# Fitting a minibinder to carbon monoxide dehydrogenase

This site on carbon monoxide dehydrogenase from Pseudomonadota asked a binder to cover a broad, largely hydrophobic surface spread over helices and strands, with glycines and charged residues scattered through it. The chemical problem was to match that uneven surface well enough to pay for displacing its water. Nothing was measured at the bench: all structures and effects on binding were computed.

Target sequence: MKLTDEVFIAAPREDVYAALNDVEVLKDCIPGCEELVRHSDTELEAKVLLKVGPVKARFSGTVTLIPEEPPRRFTLAGSGSGGTAGFAKGGADVVLQEQDGGTCLTYEAHADIGGKLAQLGSRLVQGTAKKLSARFFKAFAVRVTTCETALVPGQATSANGG

Starting binder, 92 residues: NNHSGVPSAIRKAIIKILFHVFNIIIVYFGGAEVEYENGEELTEDEKYVKAIAVLSTAFYKALTGEEESEEEIEEFAEELYNDLMKELKKAQ

Folding the sequences together gives this model.
Amino acid sequence: MKLTDEVFIAAPREDVYAALNDVEVLKDCIPGCEELVRHSDTELEAKVLLKVGPVKARFSGTVTLIPEEPPRRFTLAGSGSGGTAGFAKGGADVVLQEQDGGTCLTYEAHADIGGKLAQLGSRLVQGTAKKLSARFFKAFAVRVTTCETALVPGQATSANGG
Amino acid sequence: NNHSGVPSAIRKAIIKILFHVFNIIIVYFGGAEVEYENGEELTEDEKYVKAIAVLSTAFYKALTGEEESEEEIEEFAEELYNDLMKELKKAQ
């Protein structure tokens, strides 16, 4: 299964690459991340607790950052176990290209799984992406390209835990 | 906001990218542990879909944080869960 996307980031390529490879930045960017522990130059272990309404969900897994051709290319890889339900791996091949005033990030995400969950997982990923694209595209693509020039510190709506 | 030296626009773009990567990985893990505060019982398929909905909503909240109310975030999660459950029923 493959999923591709393209994102423009109004920042220098080196800054984008450095942030994507900085454990502290990644931890801050993962909602509910309770631990992001570096085990080696390339391997991280994440533990995440998320709450929405009456539901708590715990996730844990391994993330591997593989420098392919810095600062242009790297691979994110992830794995986890579902016990007897099966084995899964996924990853994303990321390419950063300098574009006038910023960076064009493209990625190709892939996963290897078997059995009945493979078909269901693909439908859920596509459904999630469709729903989120309708909500996210308007708010965030524009904000990335224009907001950096006029930000005012102290925009606190207070109820956030960030 | 808990890190130094990274502009907000870069951080938000990174959150969007991580959302896509993690969403793929979580979908294929086959099982986040899901708990209800009220002790409600769910099937394994319902737990799976709920885990995806919760994860996706958390990333959405991180991207919209200070602009979206808690009610809007919970509504998004419920709509997403219901939509994904419809897809699950079609696959069966």
């Amino acid at each position: 299964m493959k999923l591709t996307d393209e994102v423009f980031i109004a920042a220098p390529r080196e800054d984008v690459y450095a942030a994507l490879n900085d454990v502290e930045v990644l931890k801050d960017c993962i909602p509910g991340c309770e631990e992001l522990v570096r085990h080696s130059d390339t391997e991280l272990e994440a533990k995440v607790l998320l709450k929405v309404g009456p539901v708590k969900a715990r996730f844990s897994g391994t993330v591997t950052l593989i420098p392919e051709e810095p600062p242009r290319r790297f691979t994110l890889a992830g794995s986890g176990s579902g016990g007897t339900a099966g084995f899964a791996k996924g990853g994303a091949d990321v390419v950063l290209q300098e574009q006038d005033g910023g960076t064009c990030l493209t990625y190709e995400a892939h996963a290897d799984i078997g059995g009945k969950l493979a078909q269901l997982g693909s439908r859920l990923v596509q459904g999630t992406a469709k729903k989120l694209s309708a909500r996210f595209f308007k708010a965030f693509a524009v904000r990335v390209t224009t907001c950096e020039t006029a930000l005012v510190p102290g925009q606190a709506t207070s109820a956030n835990g960030g | 906001n808990n890190h130094s030296g990274v502009p907000s626009a870069i951080r938000k773009a990174i959150i969007k990218i991580l959302f896509h990567v993690f969403n793929i990985i979580i979908v294929y893990f086959g099982g986040a542990e899901v708990e209800y505060e009220n002790g409600e019982e769910l099937t394994e398929d319902e737990k799976y879909v709920k885990a995806i909905a919760v994860l996706s909503t958390a990333f959405y909240k991180a991207l919209t944080g200070e602009e979206e109310s808690e009610e809007e975030i919970e509504e998004f999660a419920e709509e997403l869960y219901n939509d994904l459950m419809k897809e699950l029923k079609k696959a069966q």

The binder's first helix lay between the target's sheet and helices, a short strand paired with the edge of that sheet, and two more helices covered the neighbouring surface. Each step altered the current lead, the best design up to that point. All swaps were in the binder, and target residues are identified as such.

## The first helix and its surroundings

The first step put serine in place of Ala9, which had no lasting contact, and phenylalanine in place of Leu63, a second-helix residue resting on target Phe136. Computed binding held level, and neither swap was kept. Ser9 only grazed target Ala10, while Phe63 met the same Phe136. The ring apparently offered little that leucine had not already supplied.

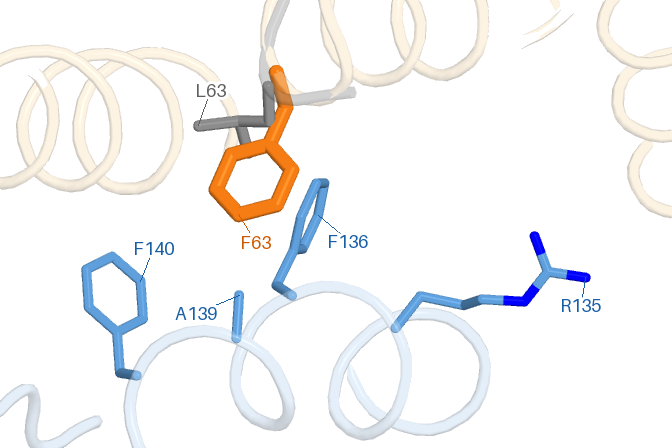
Phenylalanine (orange) in place of Leu63 (gray), with target Arg135, Phe136, Ala139 and Phe140 in blue. Each close-up shows one of several predicted models, with close polar atoms joined by dashes; a bond that most other predictions lack is treated as absent in the text.

Next came glutamine in place of Ile25, which lay against target Gly78 from the far end of the first helix. Predicted affinity rose, and this variant became the current lead. Gln25 settled on target Gly61 and hydrogen-bonded to the backbone of target Thr62. Nearby, Phe22 gained target Ala46 and Gly61, and Asn23 formed a hydrogen bond to target Thr128. Glycines leave a sheet's backbone accessible, so a side chain able to bond with it probably suited this patch better than a branched hydrocarbon.

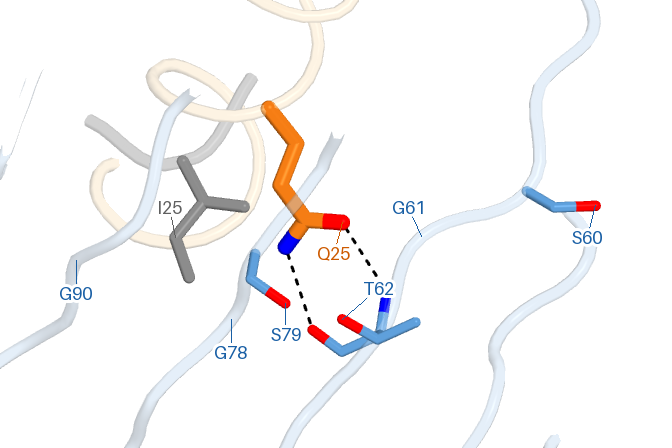
Glutamine in place of Ile25, beside target Gly61, Thr62, Gly78 and Ser79.

Lys16, midway along the helix, formed a salt bridge with target Asp5 and touched target Phe136. With glutamate in place of Lys16, the design came out even in the prediction, and lysine stayed. The swap left two negative charges close together, so the contacts alone would have suggested a penalty. Perhaps water screened the pair and the original bridge was worth little.

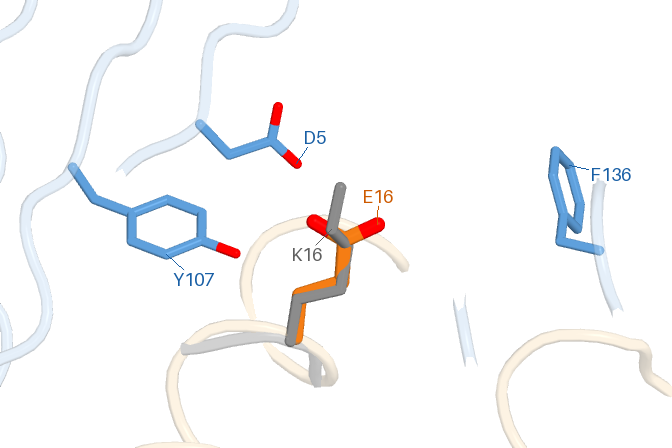
Glutamate in place of Lys16, near target Asp5, Tyr107 and Phe136.

In the loop after the helix, the next step tried arginine in place of Ala32, which brushed target Arg58 and Phe59. The swap was expected neither to help nor to hurt, and was dropped. Arg32 found no steady partner, and contacts around Tyr28 rearranged. The long side chain most likely stayed in solvent.

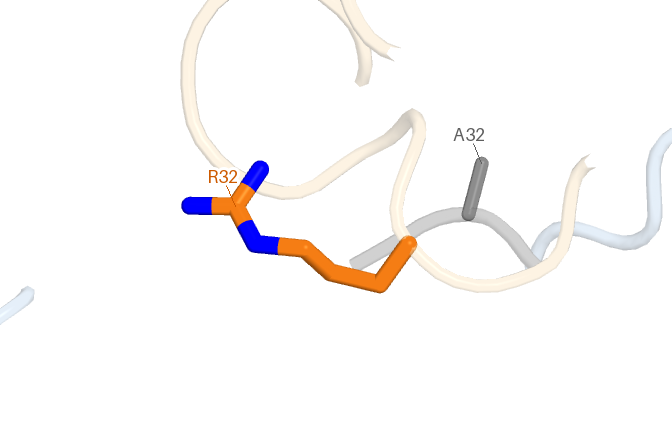
Arginine in place of Ala32, with the old binder laid onto the new pose and no target residue near enough to draw.

## The edge and face of the target sheet

On the second helix, a step put asparagine in place of Ala58, whose methyl group sat against target Pro31 and Leu50. The variant outperformed the current lead in silico and replaced it. Asn58 kept both contacts and added a hydrogen bond to the backbone of target Lys51, while packing along the first helix shifted. As at position 25, the likely benefit was a polar side chain finding available main chain, here with the existing packing preserved.

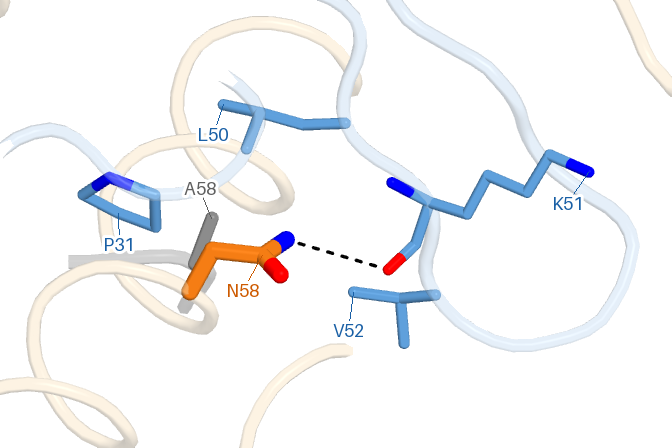
Asparagine in place of Ala58, among target Pro31, Leu50, Lys51 and Val52.

Threonine in place of Val21 altered a first-helix residue that faced target Gly91. Predicted affinity was essentially unchanged, so valine remained. Thr21 leaned on target Leu76 instead, with no hydrogen bond to the target. The two side chains are nearly the same shape, which may be why the hydroxyl was tolerated without being useful.

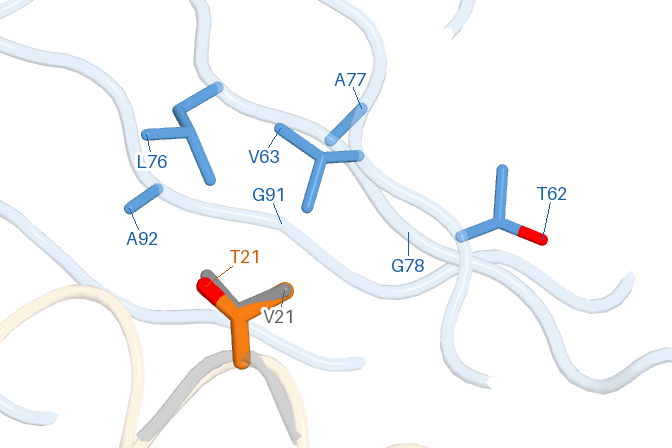
Threonine in place of Val21, with target Val63, Leu76, Gly91 and Ala92 among the surrounding residues.

## Between the target's long helix and its strands

One step combined leucine in place of Asn23, which hydrogen-bonded to target Thr128, with valine in place of Thr57, which touched target Val52. Computed binding went up, and both swaps joined Gln25 and Asn58 in the current lead. Leu23 gave up the hydrogen bond and lay against Val125 and Thr128 on the target's long helix, while Val57 stayed on target Val52. Each swap removed a polar group beside a hydrophobic surface, plausibly making burial cheaper. Because they came together, the gain could not be assigned to either.

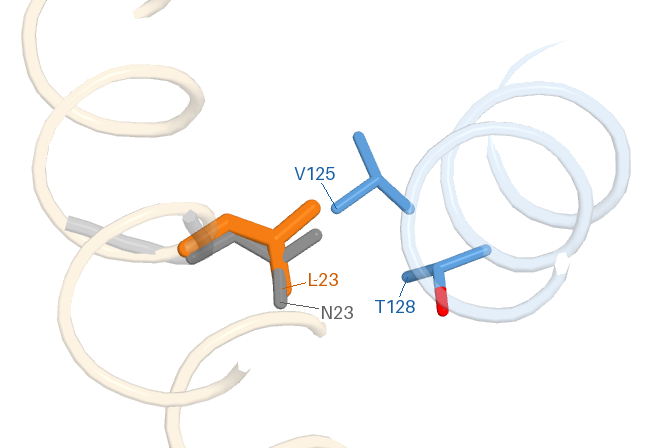
Leucine in place of Asn23, next to target Val125 and Thr128.

On the binder's strand, Tyr36 covered target Pro54 and Val55. Phenylalanine in place of Tyr36 made no appreciable difference in the prediction and was not adopted. The ring still met target Val55, and neighbouring Glu37 took up the packing against target Pro54. The tyrosine hydroxyl seemed dispensable.

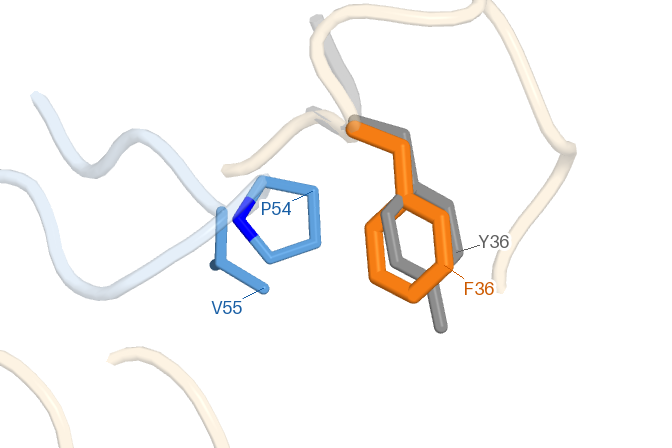
Phenylalanine in place of Tyr36, beside target Pro54 and Val55.

Then came valine in place of His20 together with phenylalanine in place of Leu55. His20 had touched target Leu3, Tyr107 and Ala109 and hydrogen-bonded to that tyrosine, while Leu55 had contacted target Leu50 and Phe59. The pair performed about like the current lead in silico and was set aside. Val20 lost target Tyr107, and Phe55 kept only target Leu50. These thinner contacts did not explain the even result, and one swap could have masked the other.

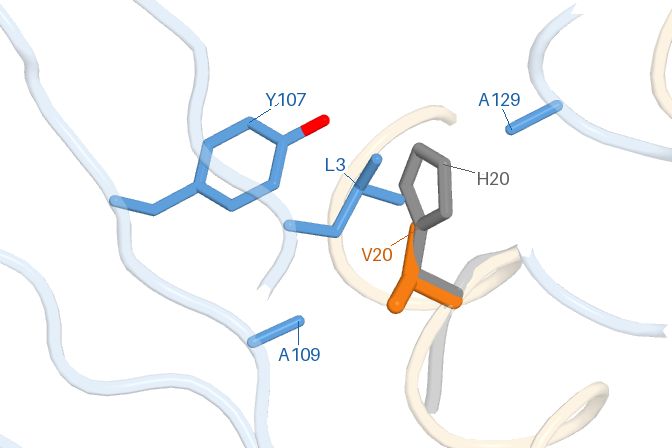
Valine in place of His20, with target Leu3, Tyr107, Ala109 and Ala129.

Histidine in place of Gln25 changed the residue that now lay across target Gly61, Gly78 and Ser79 and bonded to the backbone of target Thr62. Predicted affinity stayed about where it was, and glutamine was retained. His25 rested on target Ser79 and hydrogen-bonded to its backbone instead. This fitted the idea that the patch favored a side chain capable of bonding to main chain, with some freedom in the partner.

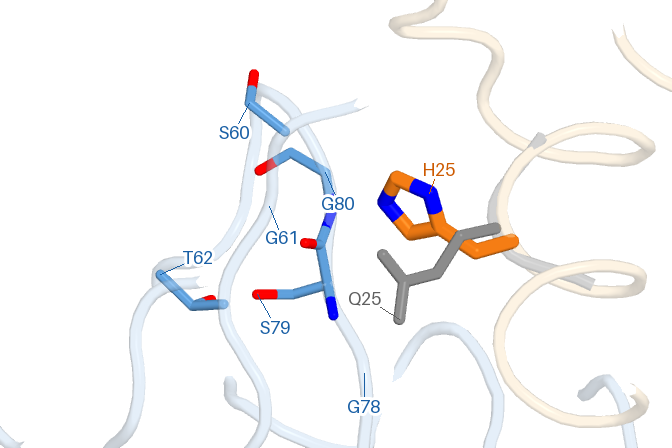
Histidine in place of Gln25, near target Ser60 to Thr62 and Gly78 to Gly80.

Another step paired histidine in place of Gln25, on that same glycine-rich patch, with serine in place of Leu23, which lay on target Val125 and Thr128. This design came out far behind in the prediction and was discarded. Ser23 scarcely reached target Val125, whereas His25 still found backbone, now at target Gly80. Since histidine alone had been neutral, the serine was the likely cause, although it was never tried by itself. Asparagine and leucine had both spanned the distance to target Thr128. Serine was probably too short, leaving a gap against the helix.

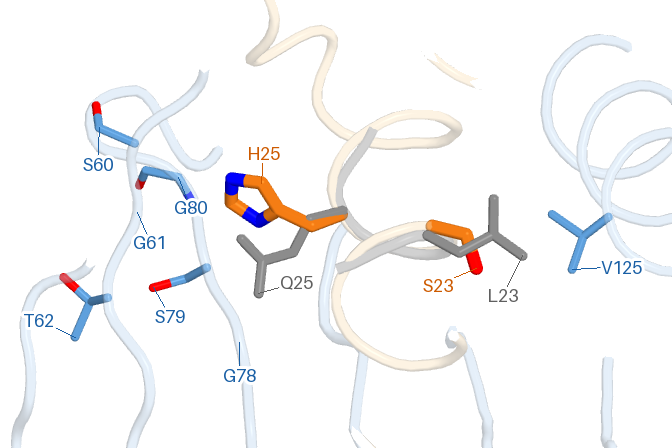
Histidine in place of Gln25 and serine in place of Leu23, with target Gly61, Thr62, Ser79, Gly80 and Val125.

## The flanks of the interface

Early in the first helix, Ile10 touched target Ile9 and Val16, and on the second, Lys50 lay along target Val55. Valine in place of Ile10, combined with histidine in place of Lys50, left computed binding much the same, and neither was carried forward. Val10 kept only target Ile9, and His50 still met target Val55, so the remaining packing apparently sufficed. Gln25 also lost its backbone hydrogen bond in this model, a caution against crediting that one bond with the whole advantage of glutamine.

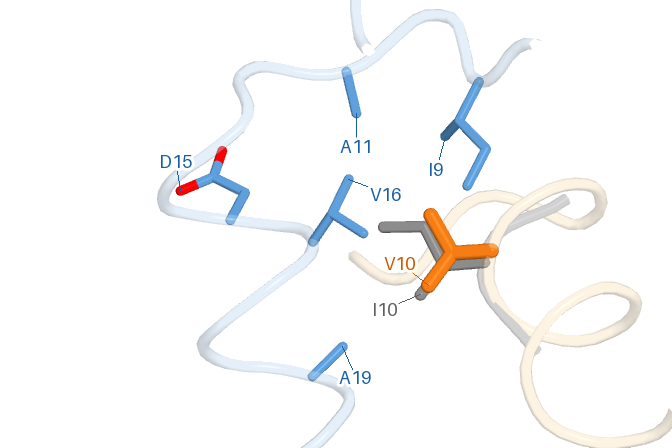
Valine in place of Ile10, near target Ile9, Asp15, Val16 and Ala19.

The third helix received leucine in place of Phe76, whose ring contacted target Lys131, Leu132 and Arg135. The prediction put this variant neither ahead nor behind, and phenylalanine stayed. Leu76 no longer reached target Leu132 but still lay against the lysine and arginine. A medium-sized hydrophobic group seemed enough to cover their aliphatic stems.

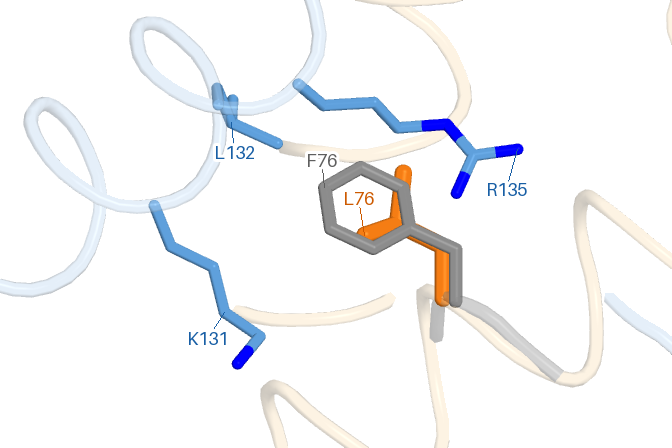
Leucine in place of Phe76, alongside target Lys131, Leu132 and Arg135.

Histidine in place of Ile52 changed a second-helix residue that only skimmed target Leu124 and Thr128. Predicted affinity hardly moved, and the current lead stood. His52 sat more firmly on both and hydrogen-bonded to the threonine, but Leu23 lost its own contact there and Gln25 lost its backbone bond. The gains and losses may have cancelled.

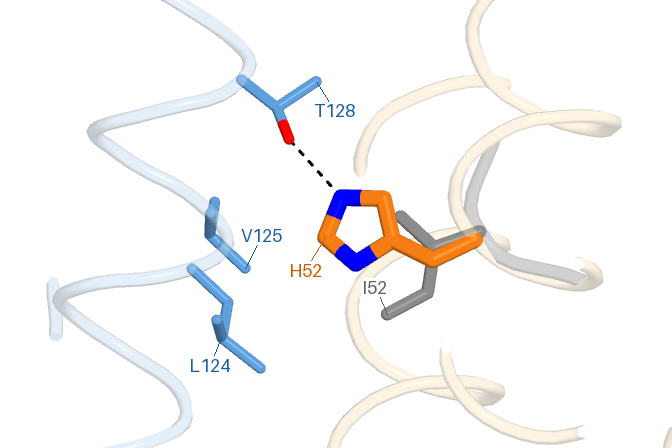
Histidine in place of Ile52, with target Leu124, Val125 and Thr128.

A further step put valine in place of Ile14 and tyrosine in place of Glu35. Ile14 had nestled among target Ala19, Leu20 and Cys29, and Glu35 had held target Lys56 through packing, a salt bridge and a backbone hydrogen bond. In silico the result was roughly a tie, and the swaps were not kept. Val14 lost target Ala19, while Tyr35 lost the salt bridge but preserved the packing and backbone bond. Strand pairing, being a main-chain interaction, probably mattered more there than charge.

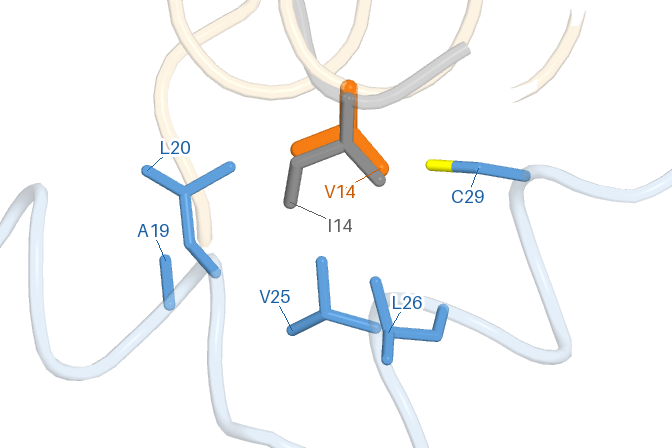
Valine in place of Ile14, among target Ala19, Leu20, Val25, Leu26 and Cys29.

## The interface as a whole

The best design carried Leu23, Gln25, Val57 and Asn58. It far outperformed the starting binder in silico, and its interface was predicted with confidence.

Final binder: NNHSGVPSAIRKAIIKILFHVFLIQIVYFGGAEVEYENGEELTEDEKYVKAIAVLSVNFYKALTGEEESEEEIEEFAEELYNDLMKELKKAQ

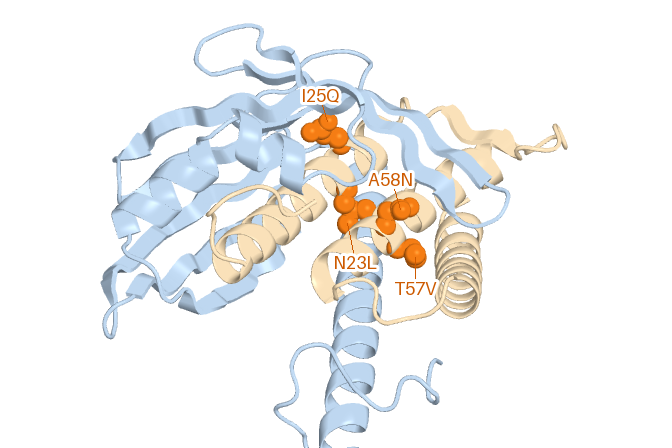
The final complex, with the target in pale blue, the binder in pale orange and side chains that differ from the start as orange spheres.

The predictions favored a largely hydrophobic first helix, with Ile14, Ile17, Leu18, Phe19, Phe22, Val27 and Tyr28 lodged between the target's sheet and helices. Val54, Leu55, Phe59 and Tyr60 extended that surface from the second helix, and binder residues 33, 35 and 37 paired with the backbone of target Arg58, Lys56 and Pro54. Most of these positions were never varied, so their importance was inferred from the modelled contacts.

Among the positions that were varied, the predictions favored polar side chains where target backbone was within reach: glutamine or histidine at 25, over the glycine-rich strands, and asparagine at 58, beside target Lys51. Facing target Val125 and Val52, they favored hydrophobic ones, with leucine at 23 and valine at 57 supported as a pair. The thing to avoid was a small polar residue at 23, at least alongside His25. Changing charges at 16, 32 or 35, or modestly resizing hydrophobic residues on the flanks, offered no predicted gain.